Exploring a nanobody interface through its mutations

The target is a winged helix-turn-helix domain-containing protein from unclassified Sulfuricurvum, possibly a single domain of it: MTPTTKRTGMVQTVLEWLKSGREITALEAARMWDELNLRNKISILRADGWPIHSREEKHNGKVFKVYFLDGCKNA

The starting binder is this nanobody, numbered sequentially rather than by an antibody scheme: QVQLQESGGGLVQAGGSLRLSCAASGSTSNISGTGWYRQAPGKQRELVAVIGKGFTYYADSVKGRFTISRDNAKNTVYLQMDSLRPEDTAVYYCNASQRGGTYRNYWGQGTQVTVSS

Here is the predicted structure of the unmutated complex.
């Protein structure tokens, strides 16, 4: 555990999810947490200095972003 | 645009120490965070440590053994690696995150760390 500034609420929820090696999409955030603005939470974390990367994936002809912290894949 | 140059890698016995450096040059304004990743043969690149605005982060596998720090005057981030284990053997990469109109990540070329038992 680090003695850094704590965030609460949804930003912290997203951070802890990503720190556990998991990926996240907007659809998943909506389904799991009723979070309809994942991009805003990612932007806040990136502004703090977290190296949140993204890739695009295609499903049923639609393209969506997948966010992640490390090289963790579809585990 | 930003160029990152890692240095400090090498061969060391288990229990030993190394200090890695990541020197940033070019248009380095708006760098919000710098991290170290590593990649062992046959494995995915994994996050090791991050230094951001008011925080540091360490992967569980290195907590208590590795320390990330920053010298803003030199545009350099360091990874002090103590109590090294053979499992730490990997190519270590520096990553810098830059914010502006577009979020960008920059990678160094990597530096090899080999820990013999």
């Amino acid at each position: 555990m680090t003695p850094t500034t704590k965030r609460t609420g949804m930003v912290q929820t997203v951070l802890e999810w990503l720190k556990s090696g998991r990926e996240i999409t907007a659809l998943e955030a909506a389904r799991m947490w009723d979070e309809l603005n994942l991009r805003n939470k990612i932007s806040i974390l990136r502004a703090d200095g977290w190296p949140i990367h993204s890739r695009e994936e295609k499903h049923n002809g639609k393209v969506f972003k997948v966010y992640f912290l490390d090289g963790c894949k579809n585990a | 645009q930003v160029q990152l140059q890692e240095s400090g890698g090498g061969l060391v016995q288990a229990g030993g120490s190394l200090r890695l450096s990541c020197a940033a040059s070019g248009s380095t304004s708006n760098i919000s965070g710098t991290g170290w990743y590593r990649q062992a043969p046959g494995k995915q690149r994994e996050l090791v440590a991050v230094i951001g605005k008011g925080f540091t982060y360490y992967a569980d596998s290195v907590k208590g053994r590795f320390t990330i720090s920053r010298d803003n005057a030199k545009n350099t981030v360091y990874l002090q690696m103590d109590s090294l284990r053979p499992e730490d053997t990997a190519v270590y990469y520096c990553n810098a995150s830059q914010r502006g109109g577009t979020y960008r990540n920059y990678w160094g070329q990597g530096t090899q760390v080999t820990v013999s038992s």

All structures here are predicted, and the binding outcomes are computed from them rather than measured.

In the first round, the binder's Tyr57 in CDR2 rests against target Lys19 and Trp50, while its Asn105 in CDR3 touches and hydrogen-bonds to target His53. Is the effect of Tyr57Phe with Asn105Thr on predicted affinity positive, negative, or null? Positive, and this variant becomes the parent, the design on which further mutations are made. Phe57 keeps the same partners, so the hydroxyl appears dispensable. Thr105 only grazes His53, and binder Leu47 gains packing against target Asp70. Neither mutation can be credited alone.

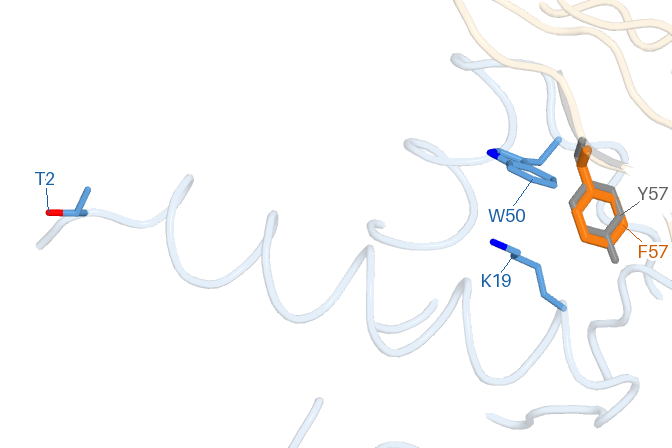
Tyr57Phe beside target Thr2, Lys19 and Trp50, with the old side chain gray, the new one orange and target residues blue. Only one of the repeated predictions is pictured each time, with dashes for its possible hydrogen bonds; the text goes by what most predictions agree on, which may be fewer bonds.

The binder's Phe55 in CDR2 lies across target Asp48, Gly49 and Trp50. Its Tyr103 in CDR3 leans on target Arg46 and hydrogen-bonds to the backbone of Trp50 and Ile52. Do Phe55His and Tyr103Met together make it bind better? No, predicted binding is far worse. The model finds no reliable placement for the binder, so new contacts cannot be read. Replacing two large aromatic side chains may remove too much packing surface.

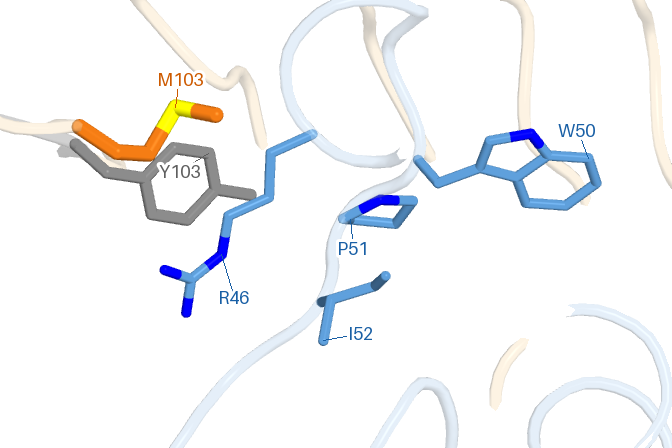
Tyr103Met, overlaid on the parent's pose, with target Arg46, Trp50, Pro51 and Ile52.

Binder Ser32 in CDR1 hydrogen-bonds to the backbone of target Arg46, and binder Thr105 brushes target His53. What do Ser32Tyr and Thr105Asp do to recognition of the target? Predicted recognition suffers badly, and the binding arrangement becomes uncertain. A bulky ring beside the target's helix or a new negative charge could be responsible, but this round cannot separate them.

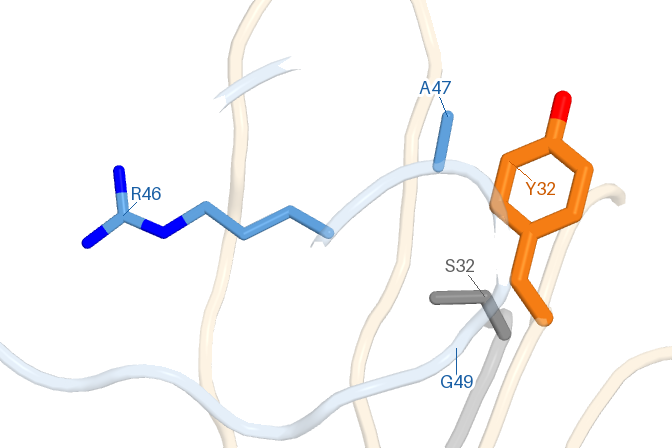
Ser32Tyr with target Arg46, Ala47 and Gly49.

Binder Lys53 in CDR2 sits against target Asp48, their backbones hydrogen-bonded, while binder Thr105 lightly touches target His53. Do Lys53Arg and Thr105Val make a better binder? No, a much worse one in the prediction. Arg53 preserves the lysine's contacts, and Val105 just reaches target Asp70. In the binder's framework, Tyr37 trades its hydrogen bonds to target His53 and Leu69 for packing against Asp70 and Gly71. Binder Leu47 loses its backbone hydrogen bond to Asp70, which now forms a salt bridge with binder Arg45. The new contacts apparently do not make up for those lost.

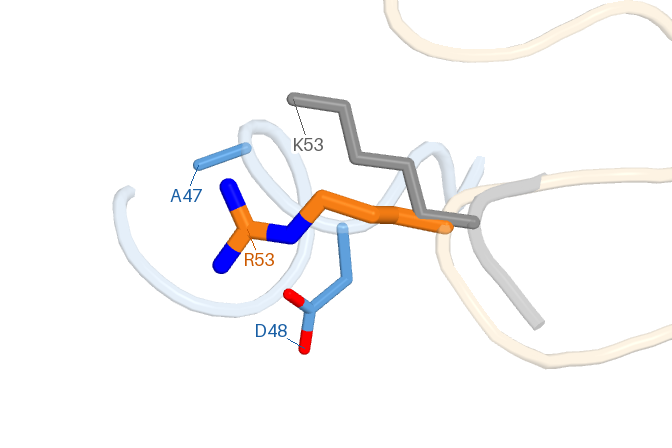
Lys53Arg with target Ala47 and Asp48.

Tyr103Met alone replaces the binder ring that meets target Arg46 and bonds to the backbone of Trp50 and Ile52. How does this variant stack up against the parent? Behind it in predicted binding. Met103 still lies against Arg46, but the hydrogen bonds are gone. A slim, flexible side chain probably offers too little extra packing to compensate.

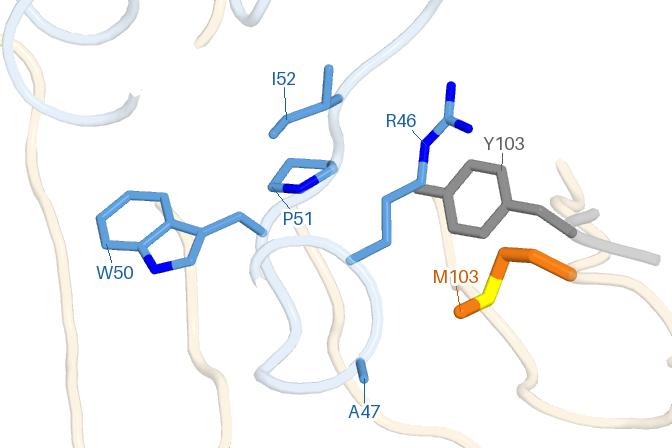
Tyr103Met with target Arg46, Ala47, Trp50, Pro51 and Ile52.

Binder Phe57 contacts target Lys19 and Trp50, and binder Tyr103 spans target Arg46, Trp50 and Ile52. True or false: Phe57Leu with Tyr103Thr makes a weaker binder? True, it is predicted to be far weaker. Leu57 meets target Pro51 instead, and Thr103 scarcely reaches target Ala47. The binder shifts, losing the framework hydrogen bonds from Tyr37 and Leu47. The smaller side chains may be unable to hold the original placement.

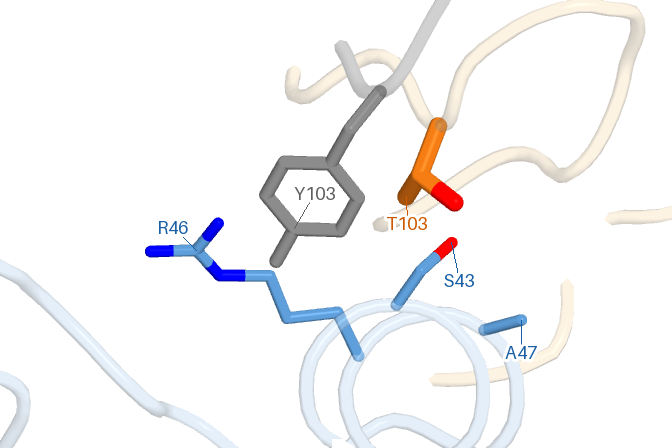
Tyr103Thr, with the parent overlaid on the variant's pose, near target Ser43, Arg46 and Ala47.

The binder's Phe55 covers target Asp48, Gly49 and Trp50, and its Phe57 meets target Lys19 and Trp50. Is the effect of Phe55Trp with Phe57Tyr on computed affinity positive, negative, or null? Strongly negative. Both new rings keep the old partners, and Trp55 adds hydrogen bonds to the side chain and backbone of Asp48, although binder Lys53 stops packing there. These contacts do not explain so large a drop.

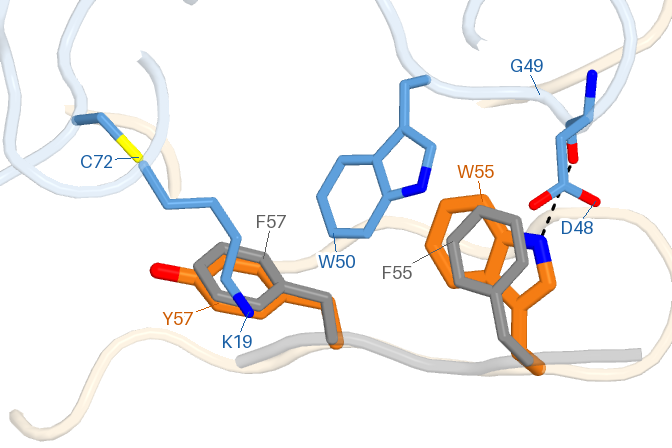
Phe55Trp and Phe57Tyr with target Lys19, Asp48, Gly49, Trp50 and Cys72.

Binder Ser32 bonds to the target backbone at Arg46, and binder Phe55 lies over target Asp48 through Trp50. Do Ser32Lys and Phe55Gly improve binding? No, predicted binding falls sharply, with no dependable model of the complex. Glycine removes the ring entirely, while lysine brings positive charge near target Arg46, and either could hurt.

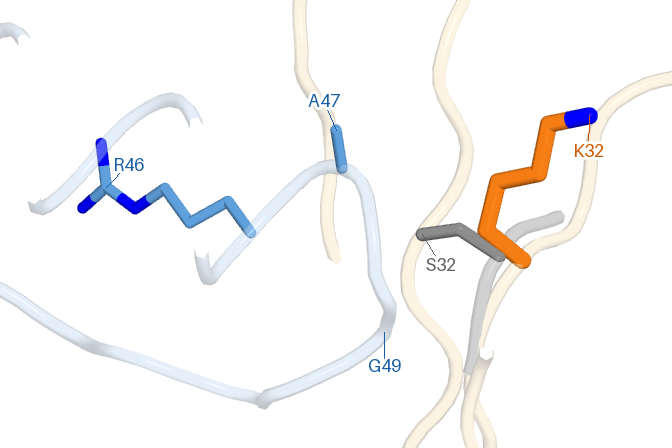
Ser32Lys, overlaid on the parent's pose, with target Arg46, Ala47 and Gly49.

Phe55Pro changes only the binder residue covering target Asp48, Gly49 and Trp50. How does it affect recognition? Modelled recognition suffers greatly. The binder moves, and Pro55 lands against target Thr5. Binder Tyr37 and Leu47 lose their original hydrogen bonds, with Tyr37 turning to target Gly71 and the backbone of Asp70. Proline lacks a flat aromatic face and constrains the backbone, either of which might unseat CDR2.

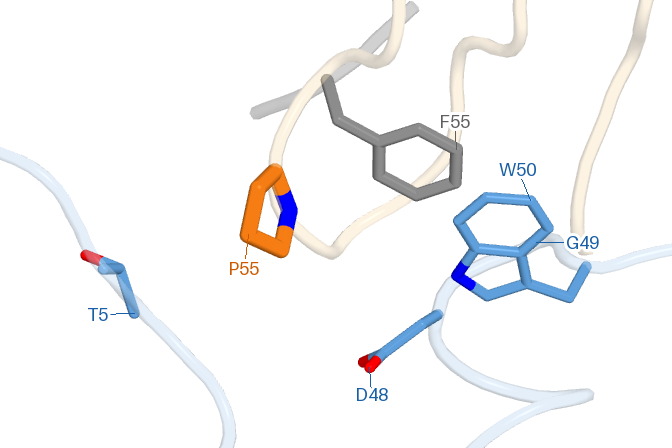
Phe55Pro with target Thr5, Asp48, Gly49 and Trp50.

Ser32Leu puts a hydrophobic side chain where the binder's serine hydrogen-bonds to the backbone of target Arg46. Does it make a better binder? Yes, it is predicted to, and the variant becomes the parent. Leu32 gives up the hydrogen bond and only skims target Arg46, Ala47, Asp48 and Gly49, while binder Arg99 loses its packing against Ala47. Leucine may loosely shield the end of this target helix, but the contacts offer no clear explanation.

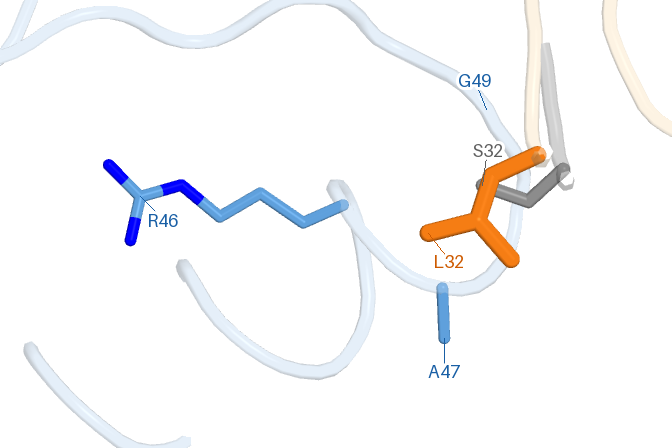
Ser32Leu with target Arg46, Ala47 and Gly49.

In this parent, binder Thr105 nestles against His53 on a target strand. How does Thr105Asp compare on predicted binding? It falls far behind. Asp105 gains a hydrogen bond to His53, but binder Tyr103 loses its bonds to the target backbone at Trp50 and Ile52. A carboxylate is costly to remove from water and may disturb the neighbouring part of CDR3. It could also account for the earlier drop with Ser32Tyr, leaving that tyrosine's own effect unknown.

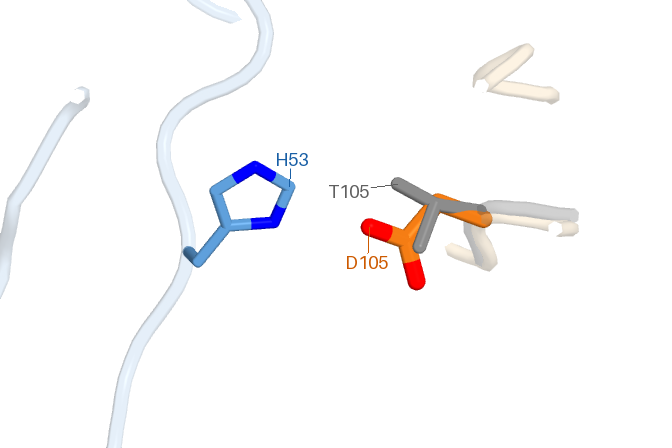
Thr105Asp with target His53.

Binder Gly33 in CDR1 makes faint contact with target Gly49, as binder Asn95 in CDR3 does with target Pro51 and His53. True or false: Gly33Asp with Asn95Tyr weakens binding? True, predicted binding is much weaker, and the model cannot place the binder with confidence. Both mutations add bulk, so one or both sites may have less room than their light contacts suggest.

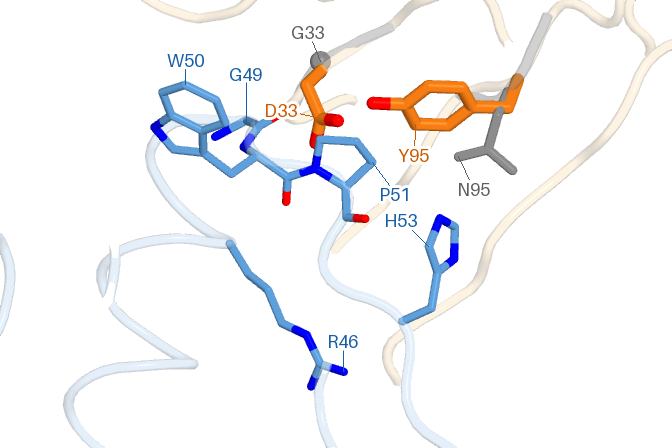
Gly33Asp and Asn95Tyr, overlaid on the parent's pose, with target Arg46, Gly49, Trp50, Pro51 and His53.

The binder's Val50 in CDR2 presses against target Pro51, and its Arg99 in CDR3 grazes target Ser43 and Arg46. Is the effect of Val50Asp with Arg99Leu on predicted affinity positive, negative, or null? Heavily negative, and no trustworthy arrangement emerges. Placing a charge against the nonpolar proline ring seems the likelier cause, though neither mutation is tested alone.

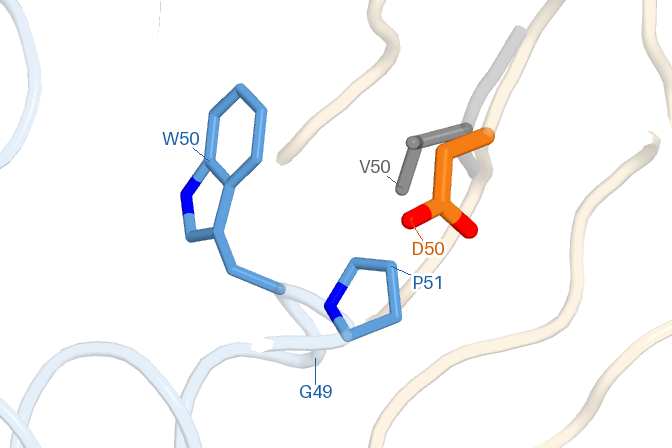
Val50Asp, overlaid on the parent's pose, with target Gly49, Trp50 and Pro51.

Binder Phe57 rests on target Lys19 and Trp50, while binder Tyr103 touches target Arg46 and bonds to the backbone of Trp50 and Ile52. Do Phe57Arg and Tyr103Phe make it bind better? No, it is expected to bind far worse, and its position on the target is unresolved. One mutation exchanges a ring for a charge and the other deletes a hydroxyl, so either might contribute.

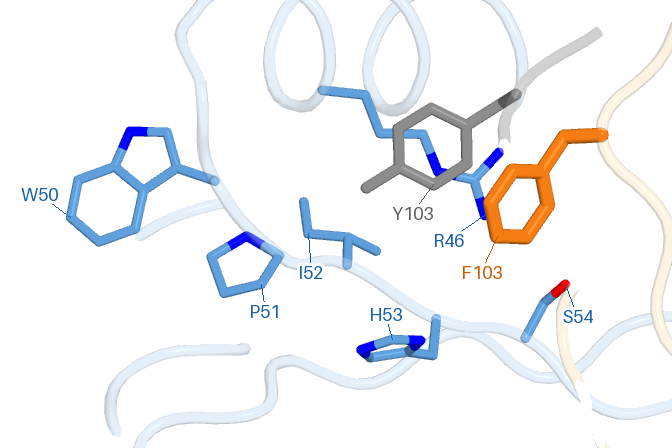
Tyr103Phe with target Arg46, Trp50, Pro51, Ile52, His53 and Ser54.

The binder's Lys53 holds target Asp48 through packing and a backbone hydrogen bond, and its Phe55 lies against Asp48 and Trp50. What happens to recognition with Lys53Arg and Phe55Leu? It suffers severely in the prediction. Arg53 keeps the backbone bond but loses the packing, and Leu55 contacts target Asp48, Gly49 and Trp50. Binder Leu47 transfers its packing from target Asp70 to Trp50, and binder Tyr37 picks up target Pro51. Leucine may fit less well than a flat ring, but Lys53Arg appears in two unfavorable pairs and remains a suspect too.

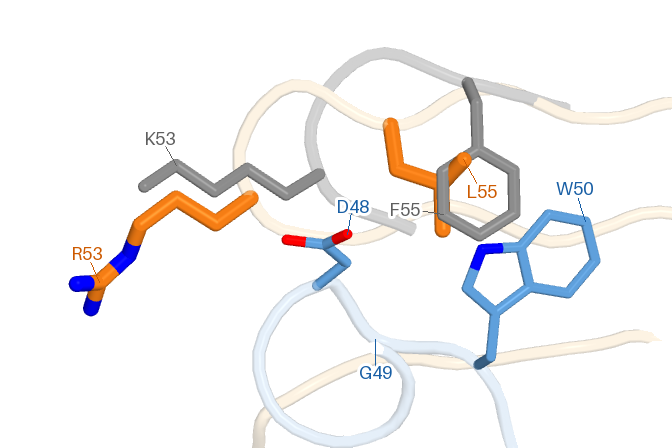
Phe55Leu and Lys53Arg with target Asp48, Gly49 and Trp50.

Phe57Arg by itself replaces the binder ring beside target Lys19 and Trp50. Does it make a better binder? No, the prediction is a far worse one, with no settled placement. Arginine probably sacrifices aromatic packing while bringing like charge toward Lys19. This mutation is enough to produce a large drop, so its earlier pairing says little about Tyr103Phe.

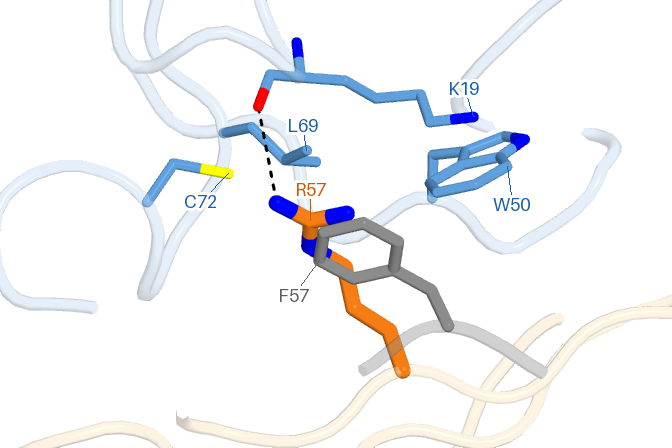
Phe57Arg with target Lys19, Trp50, Leu69 and Cys72.

In the binder's CDR3, Gln98 has no lasting contact with the target, while Tyr103 leans on target Arg46 and bonds to the backbone of Trp50 and Ile52. How does Gln98His with Tyr103Trp stack up against the parent? Ahead of it in predicted binding, and both mutations are kept. Trp103 forgoes those hydrogen bonds and spreads across target Arg46, Pro51 and Ile52, whereas His98 finds no consistent partner. Broader packing by the larger ring is a plausible reason, though the pair is never separated.

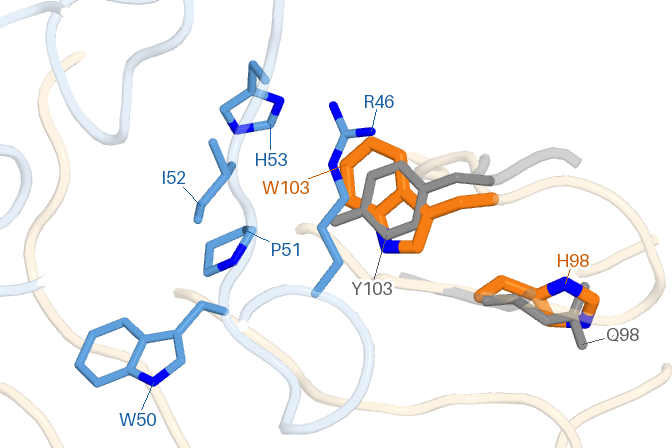
Tyr103Trp and Gln98His with target Arg46, Trp50, Pro51, Ile52 and His53.

The best design overall carries Ser32Leu, Tyr57Phe, Gln98His, Tyr103Trp and Asn105Thr. It is predicted to bind far better than the starting nanobody, and its interface is modelled with confidence.

Its sequence is: QVQLQESGGGLVQAGGSLRLSCAASGSTSNILGTGWYRQAPGKQRELVAVIGKGFTFYADSVKGRFTISRDNAKNTVYLQMDSLRPEDTAVYYCNASHRGGTWRTYWGQGTQVTVSS

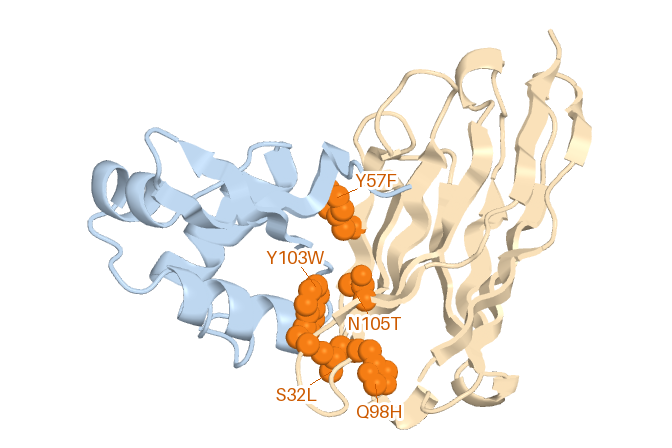
The whole final complex, with the target pale blue, the binder pale orange and side chains that differ from the start as orange spheres.

The predictions favor a binder that covers the target's stretch from Arg46 to His53 with aromatic and nonpolar side chains. Binder Phe55 lies on target Asp48 and Trp50, Phe57 on target Lys19 and Trp50, Val50 on target Pro51, and Trp103 on target Arg46, Pro51 and Ile52. Phenylalanine is the best-supported choice at binder positions 55 and 57, and a large aromatic at 103. Leucine is favored over serine at 32, and small, neutral threonine is accommodated at 105.

The favored design also keeps hydrogen bonds around this patch: binder Lys53 to target Asp48, Tyr37 to target His53 and Leu69, Leu47 to target Asp70, and Arg45 to target Gly71 and Cys72. Many involve backbone atoms, and all but the one from Lys53 come from the framework, where binder Gln44 and Trp107 add packing.

The clearest things to avoid in the binder, each tested alone, are proline at 55, arginine at 57, aspartate at 105 and, less severely, methionine at 103. Paired mutations also cast doubt on arginine at 53, negative charge at 50, and added bulk at 33 or 95. Extra hydrogen bonds are no guarantee of better predicted binding here, and the predictions generally favor close ring packing with the framework left in place.